Edits to a minibinder against a bacterial STAS domain-containing protein

The target is a STAS domain-containing protein from bacteria, and the binder is a minibinder of 81 residues.

Target sequence: MQVNKSESKWLVVIEDQDNKLGLINMIRHLDKVVSELEMSKIPNLLLEIDLAKLNSANSELIAKFVELQSILVRTDGRLNVINANPELKSSFDVVMLDKIIPIQYVGQEDPGEDGYAYDDYELPDDGDDE

Starting binder sequence: GEKERFRAFMERVFERGGKPEVYPPDENNPRPTLLFRIPRELVEDPELADLAESYEAYLYDALGKNGVSVIFEYPDHFLNQ

Every structure and every binding effect described here was computed by a model; none was measured in a laboratory.

1. The first candidate carried one edit to the starting design, which served as the first baseline: G1S. Gly1 sat in the loop at the very start of the binder and had no steady contact with the target. The edit was predicted to be tolerated, with no real change in either direction, so the baseline stayed as it was. Ser1 had no steady target contact either. A small polar side chain that meets nothing on the target would be expected to matter little.

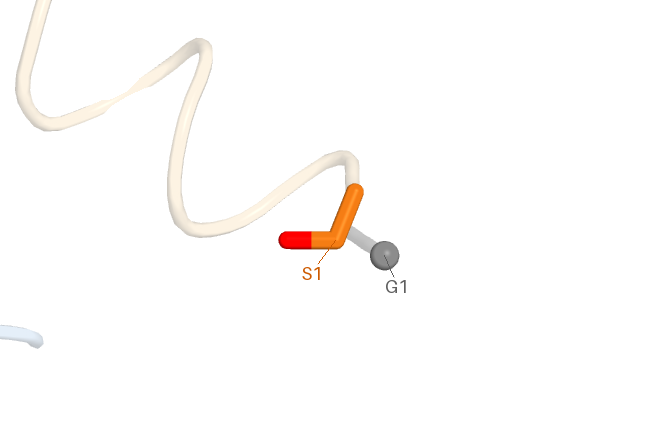
Close-up of G1S, with the old side chain in gray and the new one in orange; the target is colored blue, but none of its residues is close enough to be drawn. Throughout, dashed lines are the polar contacts of just the one model drawn; the text follows the consensus of the predictions, so the two can differ.

2. Three edits came together in the next candidate: E2L/P20I/Y58F. Glu2, in the binder's helix 1, touched nothing steadily. Pro20, in strand 1, rested against the target's Lys99 and Ile100, and Tyr58, in helix 3, lay against the target's Val94. This candidate came out ahead in the prediction by a plain margin and became the new baseline, so all three edits were carried forward. Leu2 still had no steady contact. Ile20 now sat against the target's Met96 and Ile100, and Phe58 kept its place on Val94. Elsewhere, the binder's Leu34 gained a contact with the target's Val66, while Val22 lost its own contact with Val66 and Asn66 lost a hydrogen bond to the target's Ser59. One likely contribution is the greasy side chain of Ile20 meeting two nonpolar target residues, but the three edits were not separated here, so none can claim the gain.

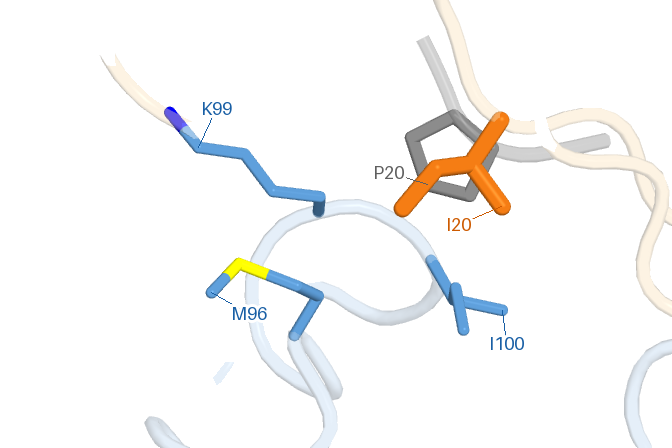
Close-up of P20I, with the target's Met96, Lys99 and Ile100 drawn.

3. The next candidate put F58Y/A62P/V68A onto the new baseline. Phe58 lay against the target's Val94. Ala62, one turn further along helix 3, only grazed the target's Ser59 and Val95. Val68, in the loop after that helix, sat against the target's Ala63 and Val66. Together the edits were predicted to be severely damaging, and the baseline was kept. The model found no reliable placement for this candidate, so there are no new contacts to read. Proline fits poorly inside a helix, which makes A62P a reasonable suspect, but the trial cannot tell its effect from those of the other two edits.

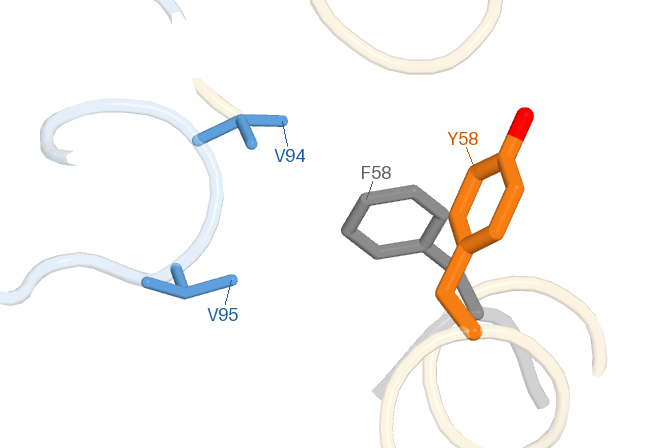
Close-up of F58Y, with the variant laid onto the earlier design's pose and the target's Val94 and Val95 drawn.

4. E4A was tried alone. Glu4 sat in helix 1 and made no steady contact with the target. The candidate finished level with the baseline in the prediction, and the edit was not carried forward. Ala4 was just as free of contacts. Nearby, the binder's Arg7 picked up a side-chain hydrogen bond to the backbone of the target's Asp93 and a salt bridge with Asp98, though it also came close to the like-charged Lys99; Phe14 lost its contact with Met96. These shifts brought no predicted net benefit, and the contacts alone do not say why.

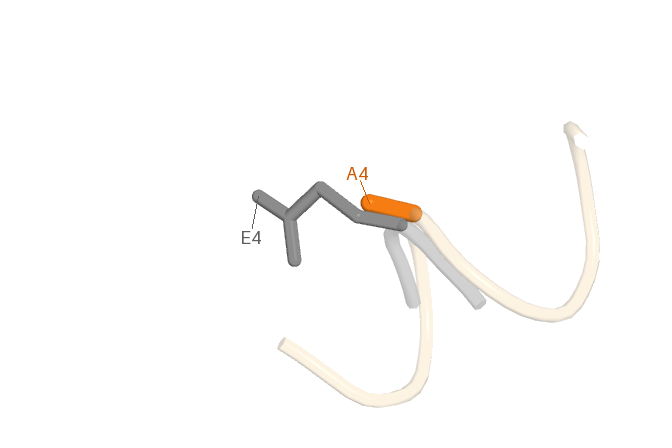
Close-up of E4A, where no target residue is close enough to be drawn.

5. Next came L63F, in helix 3. Leu63 of the binder rested against the target's Ala63. The larger aromatic residue was predicted to be tolerated, neither ahead nor behind, and the baseline did not change. Phe63 reached more of the target, touching Ile62, Ala63, Val66 and Val95, and the binder's Asn66 formed a hydrogen bond to Ser59. The bigger side chain suits these nonpolar neighbors, yet the wider contact bought no predicted improvement over leucine.

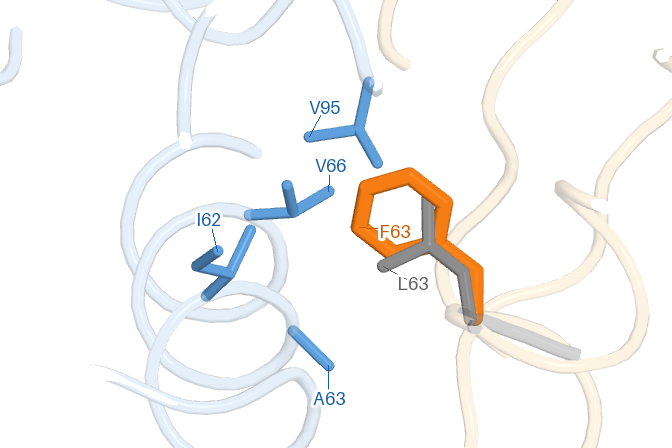
Close-up of L63F, with the old binder laid onto the new pose and the target's Ile62, Ala63, Val66 and Val95 drawn.

6. P24T changed a loop residue. Pro24 lay against the target's Arg74. With threonine there, the candidate came out plainly behind in the prediction, so proline stayed. On paper the new residue did more: Thr24 still touched Arg74, and its side chain added hydrogen bonds to Arg74 and to the backbone of Ser70. The contacts therefore do not explain the loss. One possibility is that the rigid proline holds the loop in a useful shape, which a contact list would not show.

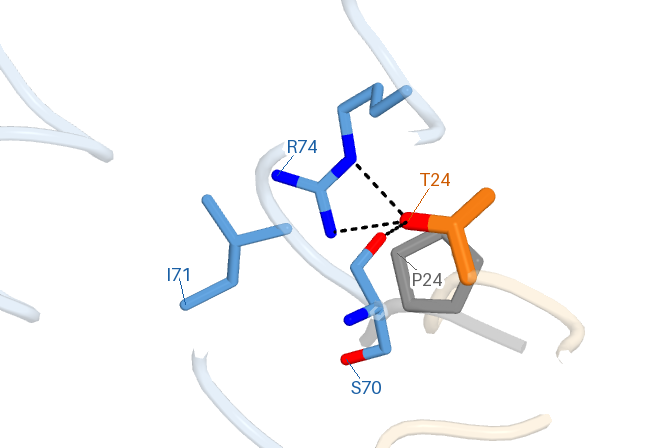
Close-up of P24T, with the target's Ser70, Ile71 and Arg74 drawn.

7. F14L was another single edit. Phe14, in helix 1, rested against the target's Met96 and Lys99. Replacing it with leucine was predicted to be advantageous by a plain margin, and this candidate became the new baseline, with L14 carried forward. Leu14 kept only the contact with Lys99. In exchange, the binder's Phe6 now lay against Val94, and Arg7 formed both a salt bridge with Asp93 and a side-chain hydrogen bond to that residue's backbone; Leu34 lost its contact with Val66. Because nothing else was changed, the gain belongs to this edit. The likely reason is that leucine is less bulky than phenylalanine, which may have let the rest of helix 1 sit better.

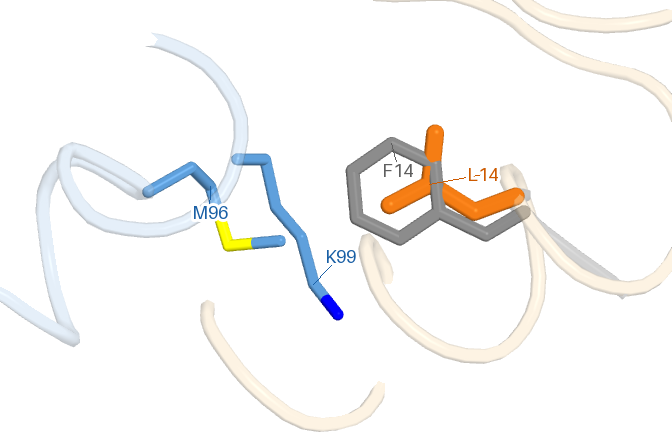
Close-up of F14L, with the old binder laid onto the new pose and the target's Met96 and Lys99 drawn.

8. G1S was then tried again, this time on the improved baseline. Gly1 still had no steady contact with the target. The result matched the baseline once more, and glycine was kept. Ser1 also made no steady contact, which agrees with the first trial: this end of the chain appears to lie outside the working interface.

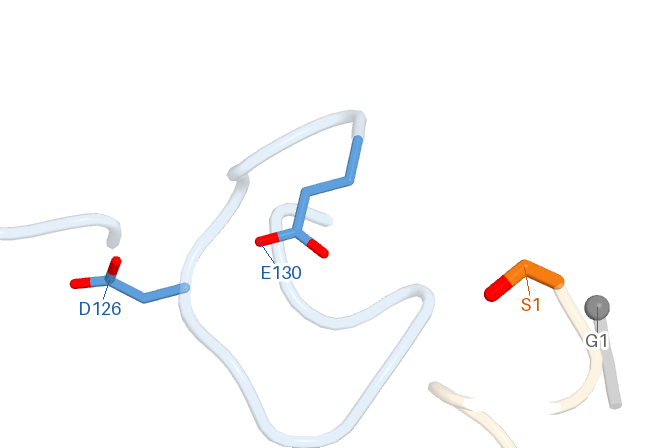
Close-up of G1S on the later baseline, with the target's Asp126 and Glu130 drawn.

9. The next candidate combined E11Q/L14V/P24E. Glu11, in helix 1, made a salt bridge with the target's Lys99. Leu14, in the same helix, rested against Lys99 as well, and Pro24, in the loop, lay against Arg74. This combination fell far behind in the prediction, and none of it was kept. The binder's whole pose shifted. Gln11 only grazed Met96, Val14 only grazed Lys99, and Glu24 formed a salt bridge with Arg74 while still resting against it. Phe6 lost Val94 and Arg7 lost both of its bonds to Asp93, although Tyr55 gained a contact with Val94. Glutamine carries no charge, so it cannot replace the salt bridge to Lys99, and that may be part of the damage. The share of each edit remains unknown.

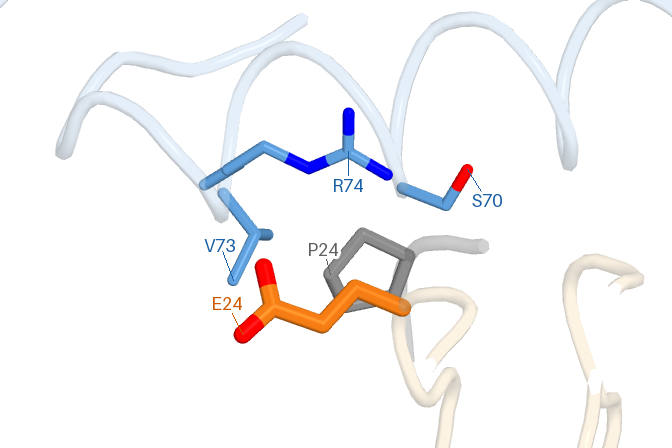
Close-up of P24E, with the target's Ser70, Val73 and Arg74 drawn.

10. A62V returned to helix 3. Ala62 only grazed the target's Ser59. Valine was predicted to be tolerated, with no meaningful change, and alanine stayed in the baseline. Val62 made fuller contact, resting against both Ser59 and Val95. Its extra nonpolar surface found a partner in Val95, but the prediction gave no credit for it.

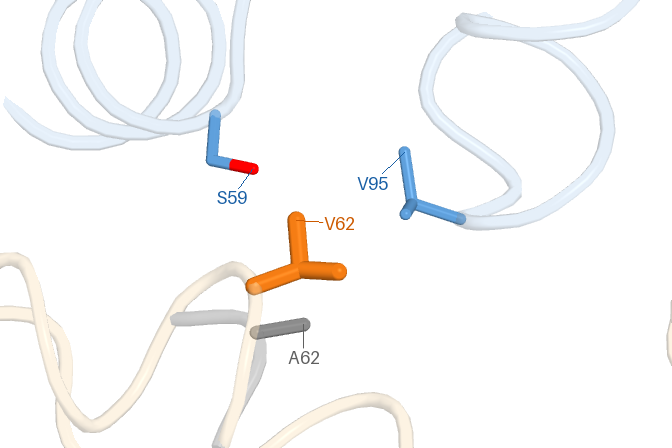
Close-up of A62V, with the target's Ser59 and Val95 drawn.

11. A62L tested a larger side chain at the same position, where the baseline's Ala62 grazed Ser59. Again the candidate ended up even with the baseline, and the edit was not carried forward. Leu62 rested against Ser59, and the binder's Asn66 gained a hydrogen bond to that same target residue. Taken with the valine result, this suggests that the spot has room for a larger nonpolar residue but does not depend on one.

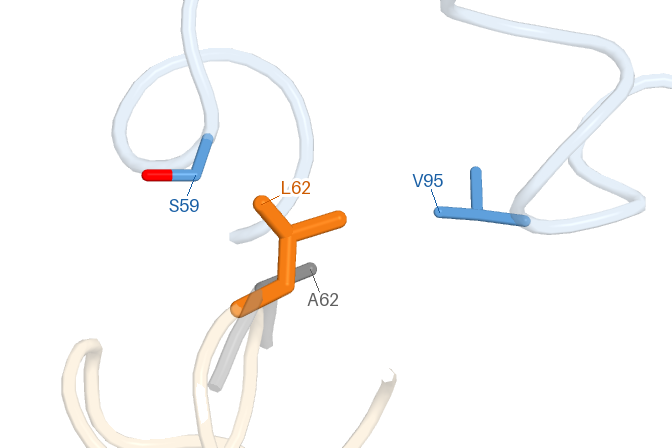
Close-up of A62L, with the target's Ser59 and Val95 drawn.

12. K3R/Y23N/L63E touched three separate parts of the binder. Lys3, in helix 1, rested against the target's Val94. Tyr23, in strand 1, only grazed Ser70. Leu63, in helix 3, sat against Ile62 and Ala63. The set was predicted to be severely damaging, and the baseline stood. The model gave no trustworthy pose, so the new contacts cannot be described. The most suspicious edit is L63E, since it would place a negative charge where the target offers nonpolar side chains, but this trial does not isolate it.

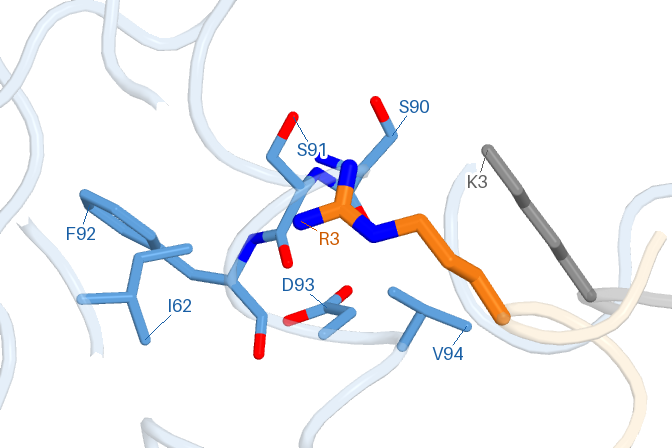
Close-up of K3R, with the variant laid onto the earlier design's pose and the target's Ile62, Ser90, Ser91, Phe92, Asp93 and Val94 drawn.

13. G1D/R12K/F58Y followed. Gly1, in the leading loop, and Arg12, in helix 1, had no steady target contacts, while Phe58, in helix 3, lay against Val94. The prediction put this candidate on a par with the baseline, and none of the edits was adopted. Asp1 and Lys12 remained without steady contacts, and Tyr58 stayed on Val94. Tyrosine and phenylalanine are both aromatic, which probably explains why either can cover that valine. The result also makes F58Y an unlikely sole cause of the collapse in trial 3.

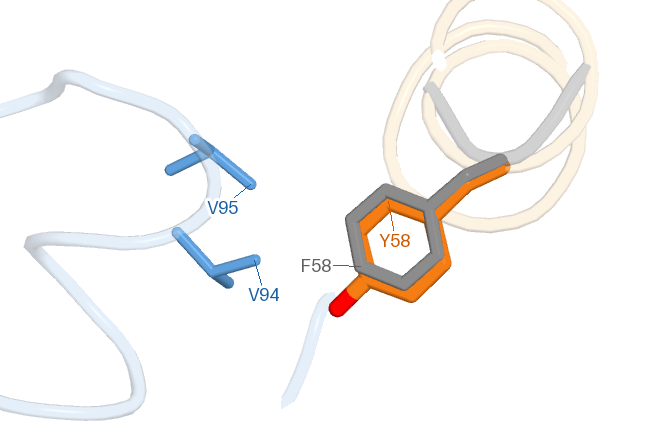
Close-up of F58Y, with the target's Val94 and Val95 drawn.

14. E53D shortened an acidic side chain in helix 3. Glu53 had no steady contact with the target. The edit was predicted to be tolerated, leaving the baseline unchanged. Asp53 touched nothing steadily either. With the charge preserved and no target residue in reach, little effect would be expected.

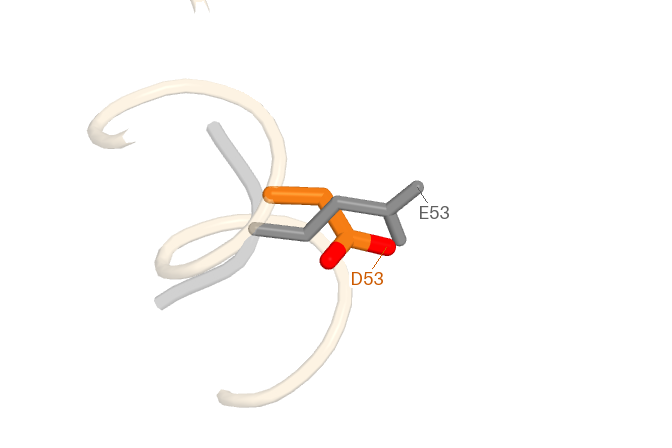
Close-up of E53D, where no target residue is close enough to be drawn.

15. E73R was a bolder swap, turning a negative side chain into a positive one in strand 3. Glu73 made no steady target contact. Even so, the candidate was indistinguishable from the baseline in the prediction, and glutamate was retained. Arg73 also met no target residue steadily. A reversed charge probably counts for little when it has no close partner on the target.

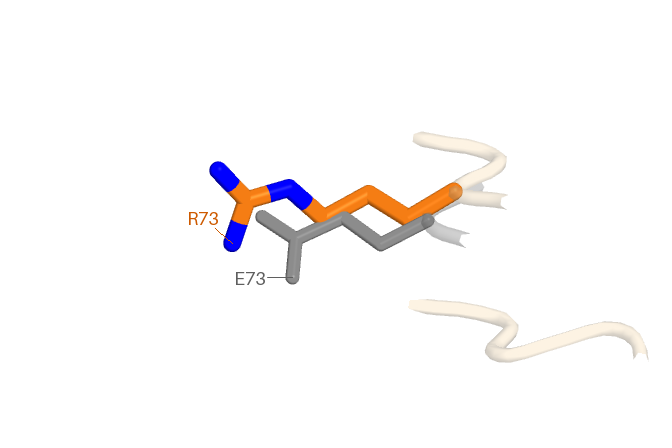
Close-up of E73R, where no target residue is close enough to be drawn.

16. P25T/L34M/F58I changed three interface residues at once. Pro25, in the loop, made a hydrogen bond to the target's Arg74 through its own backbone. Leu34, in strand 2, sat against Ile100, and Phe58 lay against Val94. The candidate came out plainly behind in the prediction, and the baseline was kept. Thr25 retained the backbone hydrogen bond and added one from its side chain, also to Arg74. Met34 stayed on Ile100. Ile58, however, only grazed Val94, and Phe6 lost its contact with that residue, while Ile20 gained Lys99 and Asn66 gained a hydrogen bond to Ser59. The weaker cover over Val94 may reflect the loss of the aromatic ring at position 58, though the three edits cannot be told apart.

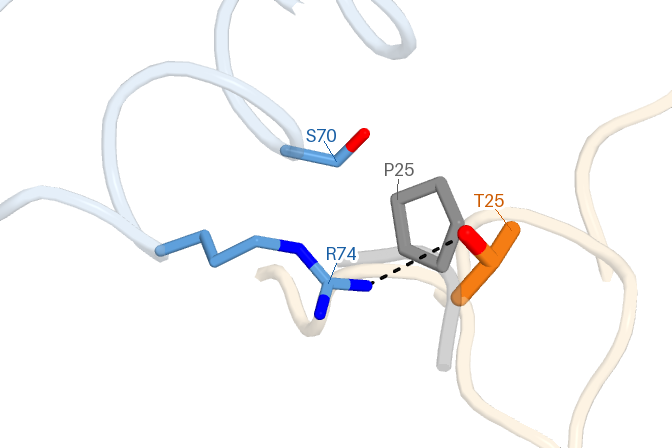
Close-up of P25T, with the target's Ser70 and Arg74 drawn.

17. Y23F removed a hydroxyl group from strand 1. Tyr23 only grazed the target's Ser70. The prediction showed no real difference, and tyrosine stayed. Phe23 grazed Ser70 in the same way, so the hydroxyl does not seem to be needed for binding.

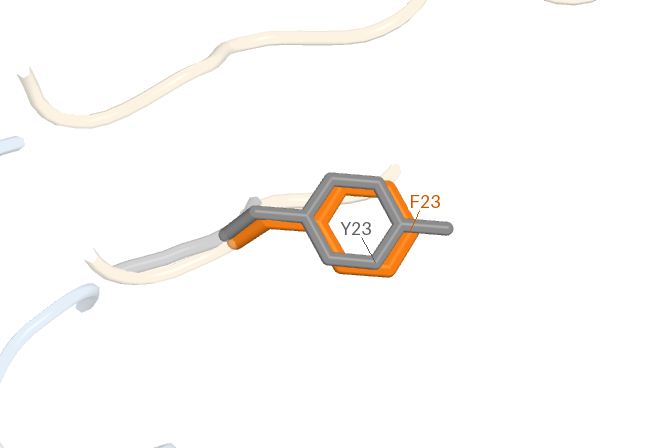
Close-up of Y23F, where no target residue is close enough to be drawn.

18. G1S/K3F/V43L came next. Gly1, in the leading loop, and Val43, in helix 2, had no steady contacts, and Lys3, in helix 1, rested against Val94. This candidate, too, was predicted to be tolerated without gain, so the baseline held. Ser1 and Leu43 remained without steady contacts, while Phe3 took over the place on Val94. A nonpolar ring can plausibly cover a valine as well as the carbon chain of a lysine does, which would fit the level result.

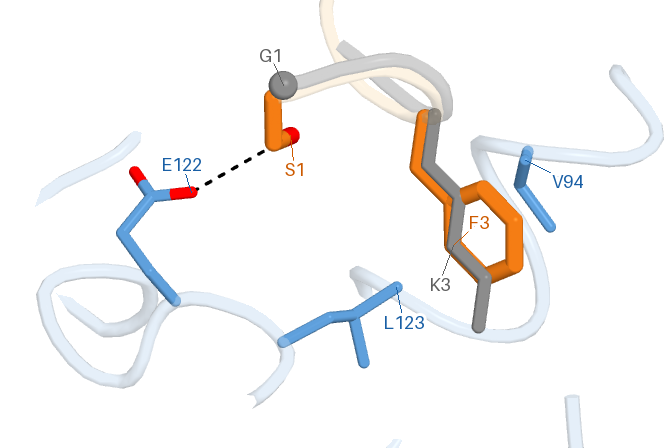
Close-up of K3F and G1S, with the old binder laid onto the new pose and the target's Val94, Glu122 and Leu123 drawn.

19. D26S altered a loop residue. Asp26 had no steady contact with the target. The candidate matched the baseline in the prediction, and the edit was not taken up. Ser26 made no steady contact either, so losing the negative charge here appears to cost nothing.

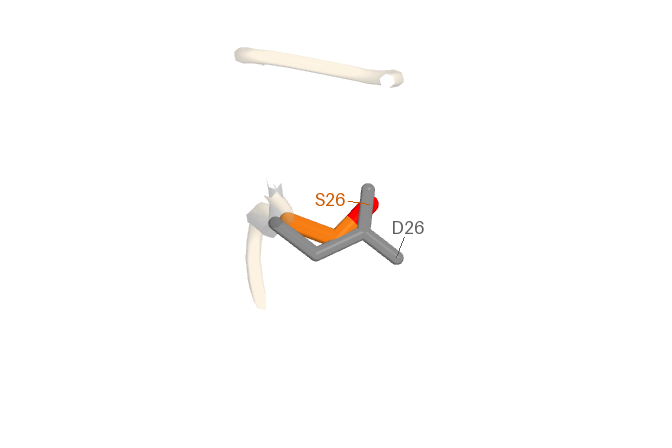
Close-up of D26S, where no target residue is close enough to be drawn.

The best design overall was therefore the baseline set in trial 7. It differs from the starting design by E2L/P20I/Y58F and F14L, and it came out far ahead of that design in the prediction, with a confidently modeled interface.

Final binder sequence: GLKERFRAFMERVLERGGKIEVYPPDENNPRPTLLFRIPRELVEDPELADLAESYEAFLYDALGKNGVSVIFEYPDHFLNQ

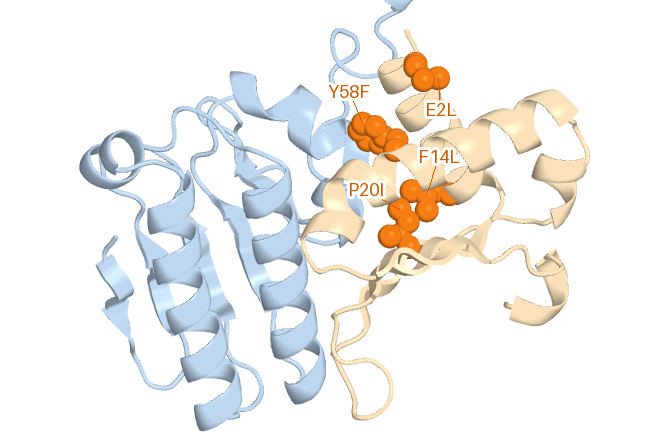
The whole final complex, with the target in pale blue, the binder in pale orange, and the side chains that differ from the start shown as orange spheres.

What this target wants from a binder, as far as the predictions go, is a nonpolar face with well-placed charges at its edge. The center is the target's Val94, Val95, Met96 and Ile100, with Ile62, Ala63 and Val66 beside them. In the final design, Phe6 and Phe58 cover Val94, Leu59 meets Val95, Met10 meets Met96, and Ile20 and Leu34 rest on Ile100. Position 58 favors an aromatic residue: phenylalanine and tyrosine both held Val94, while isoleucine, in a candidate that fell behind with two other edits, barely did. Position 63 accepted leucine or phenylalanine; glutamate appeared there only in a failed combination, so a charge at that spot is best avoided, though this is not proven. Position 62 tolerated alanine, valine and leucine, and proline is a risk there.

Around that face, charge matters. Arg7 pairs with the target's Asp93 and Asp98, and Glu11 pairs with Lys99. Arg7 was never edited, and Glu11 was changed only within a losing set, so keeping both is prudent rather than demonstrated. Position 14, beside Lys99, has the clearest lesson, because leucine beat phenylalanine as a single edit. Valine there was seen only in a losing combination. Ile20 arrived with two other edits, so its own value remains likely but unseparated.

In the loop, the predictions favor proline at position 24, against Arg74. Threonine lost there on its own despite added hydrogen bonds, and glutamate was part of a losing set despite a new salt bridge. This is a warning against judging an edit by its contact count, and L63F and A62V teach the same thing more gently. Finally, positions 1, 4, 26, 53 and 73 lie away from steady contact and accepted their edits without predicted gain, as did 12 and 43 within combinations. Effort is better spent on the nonpolar face and its charged rim.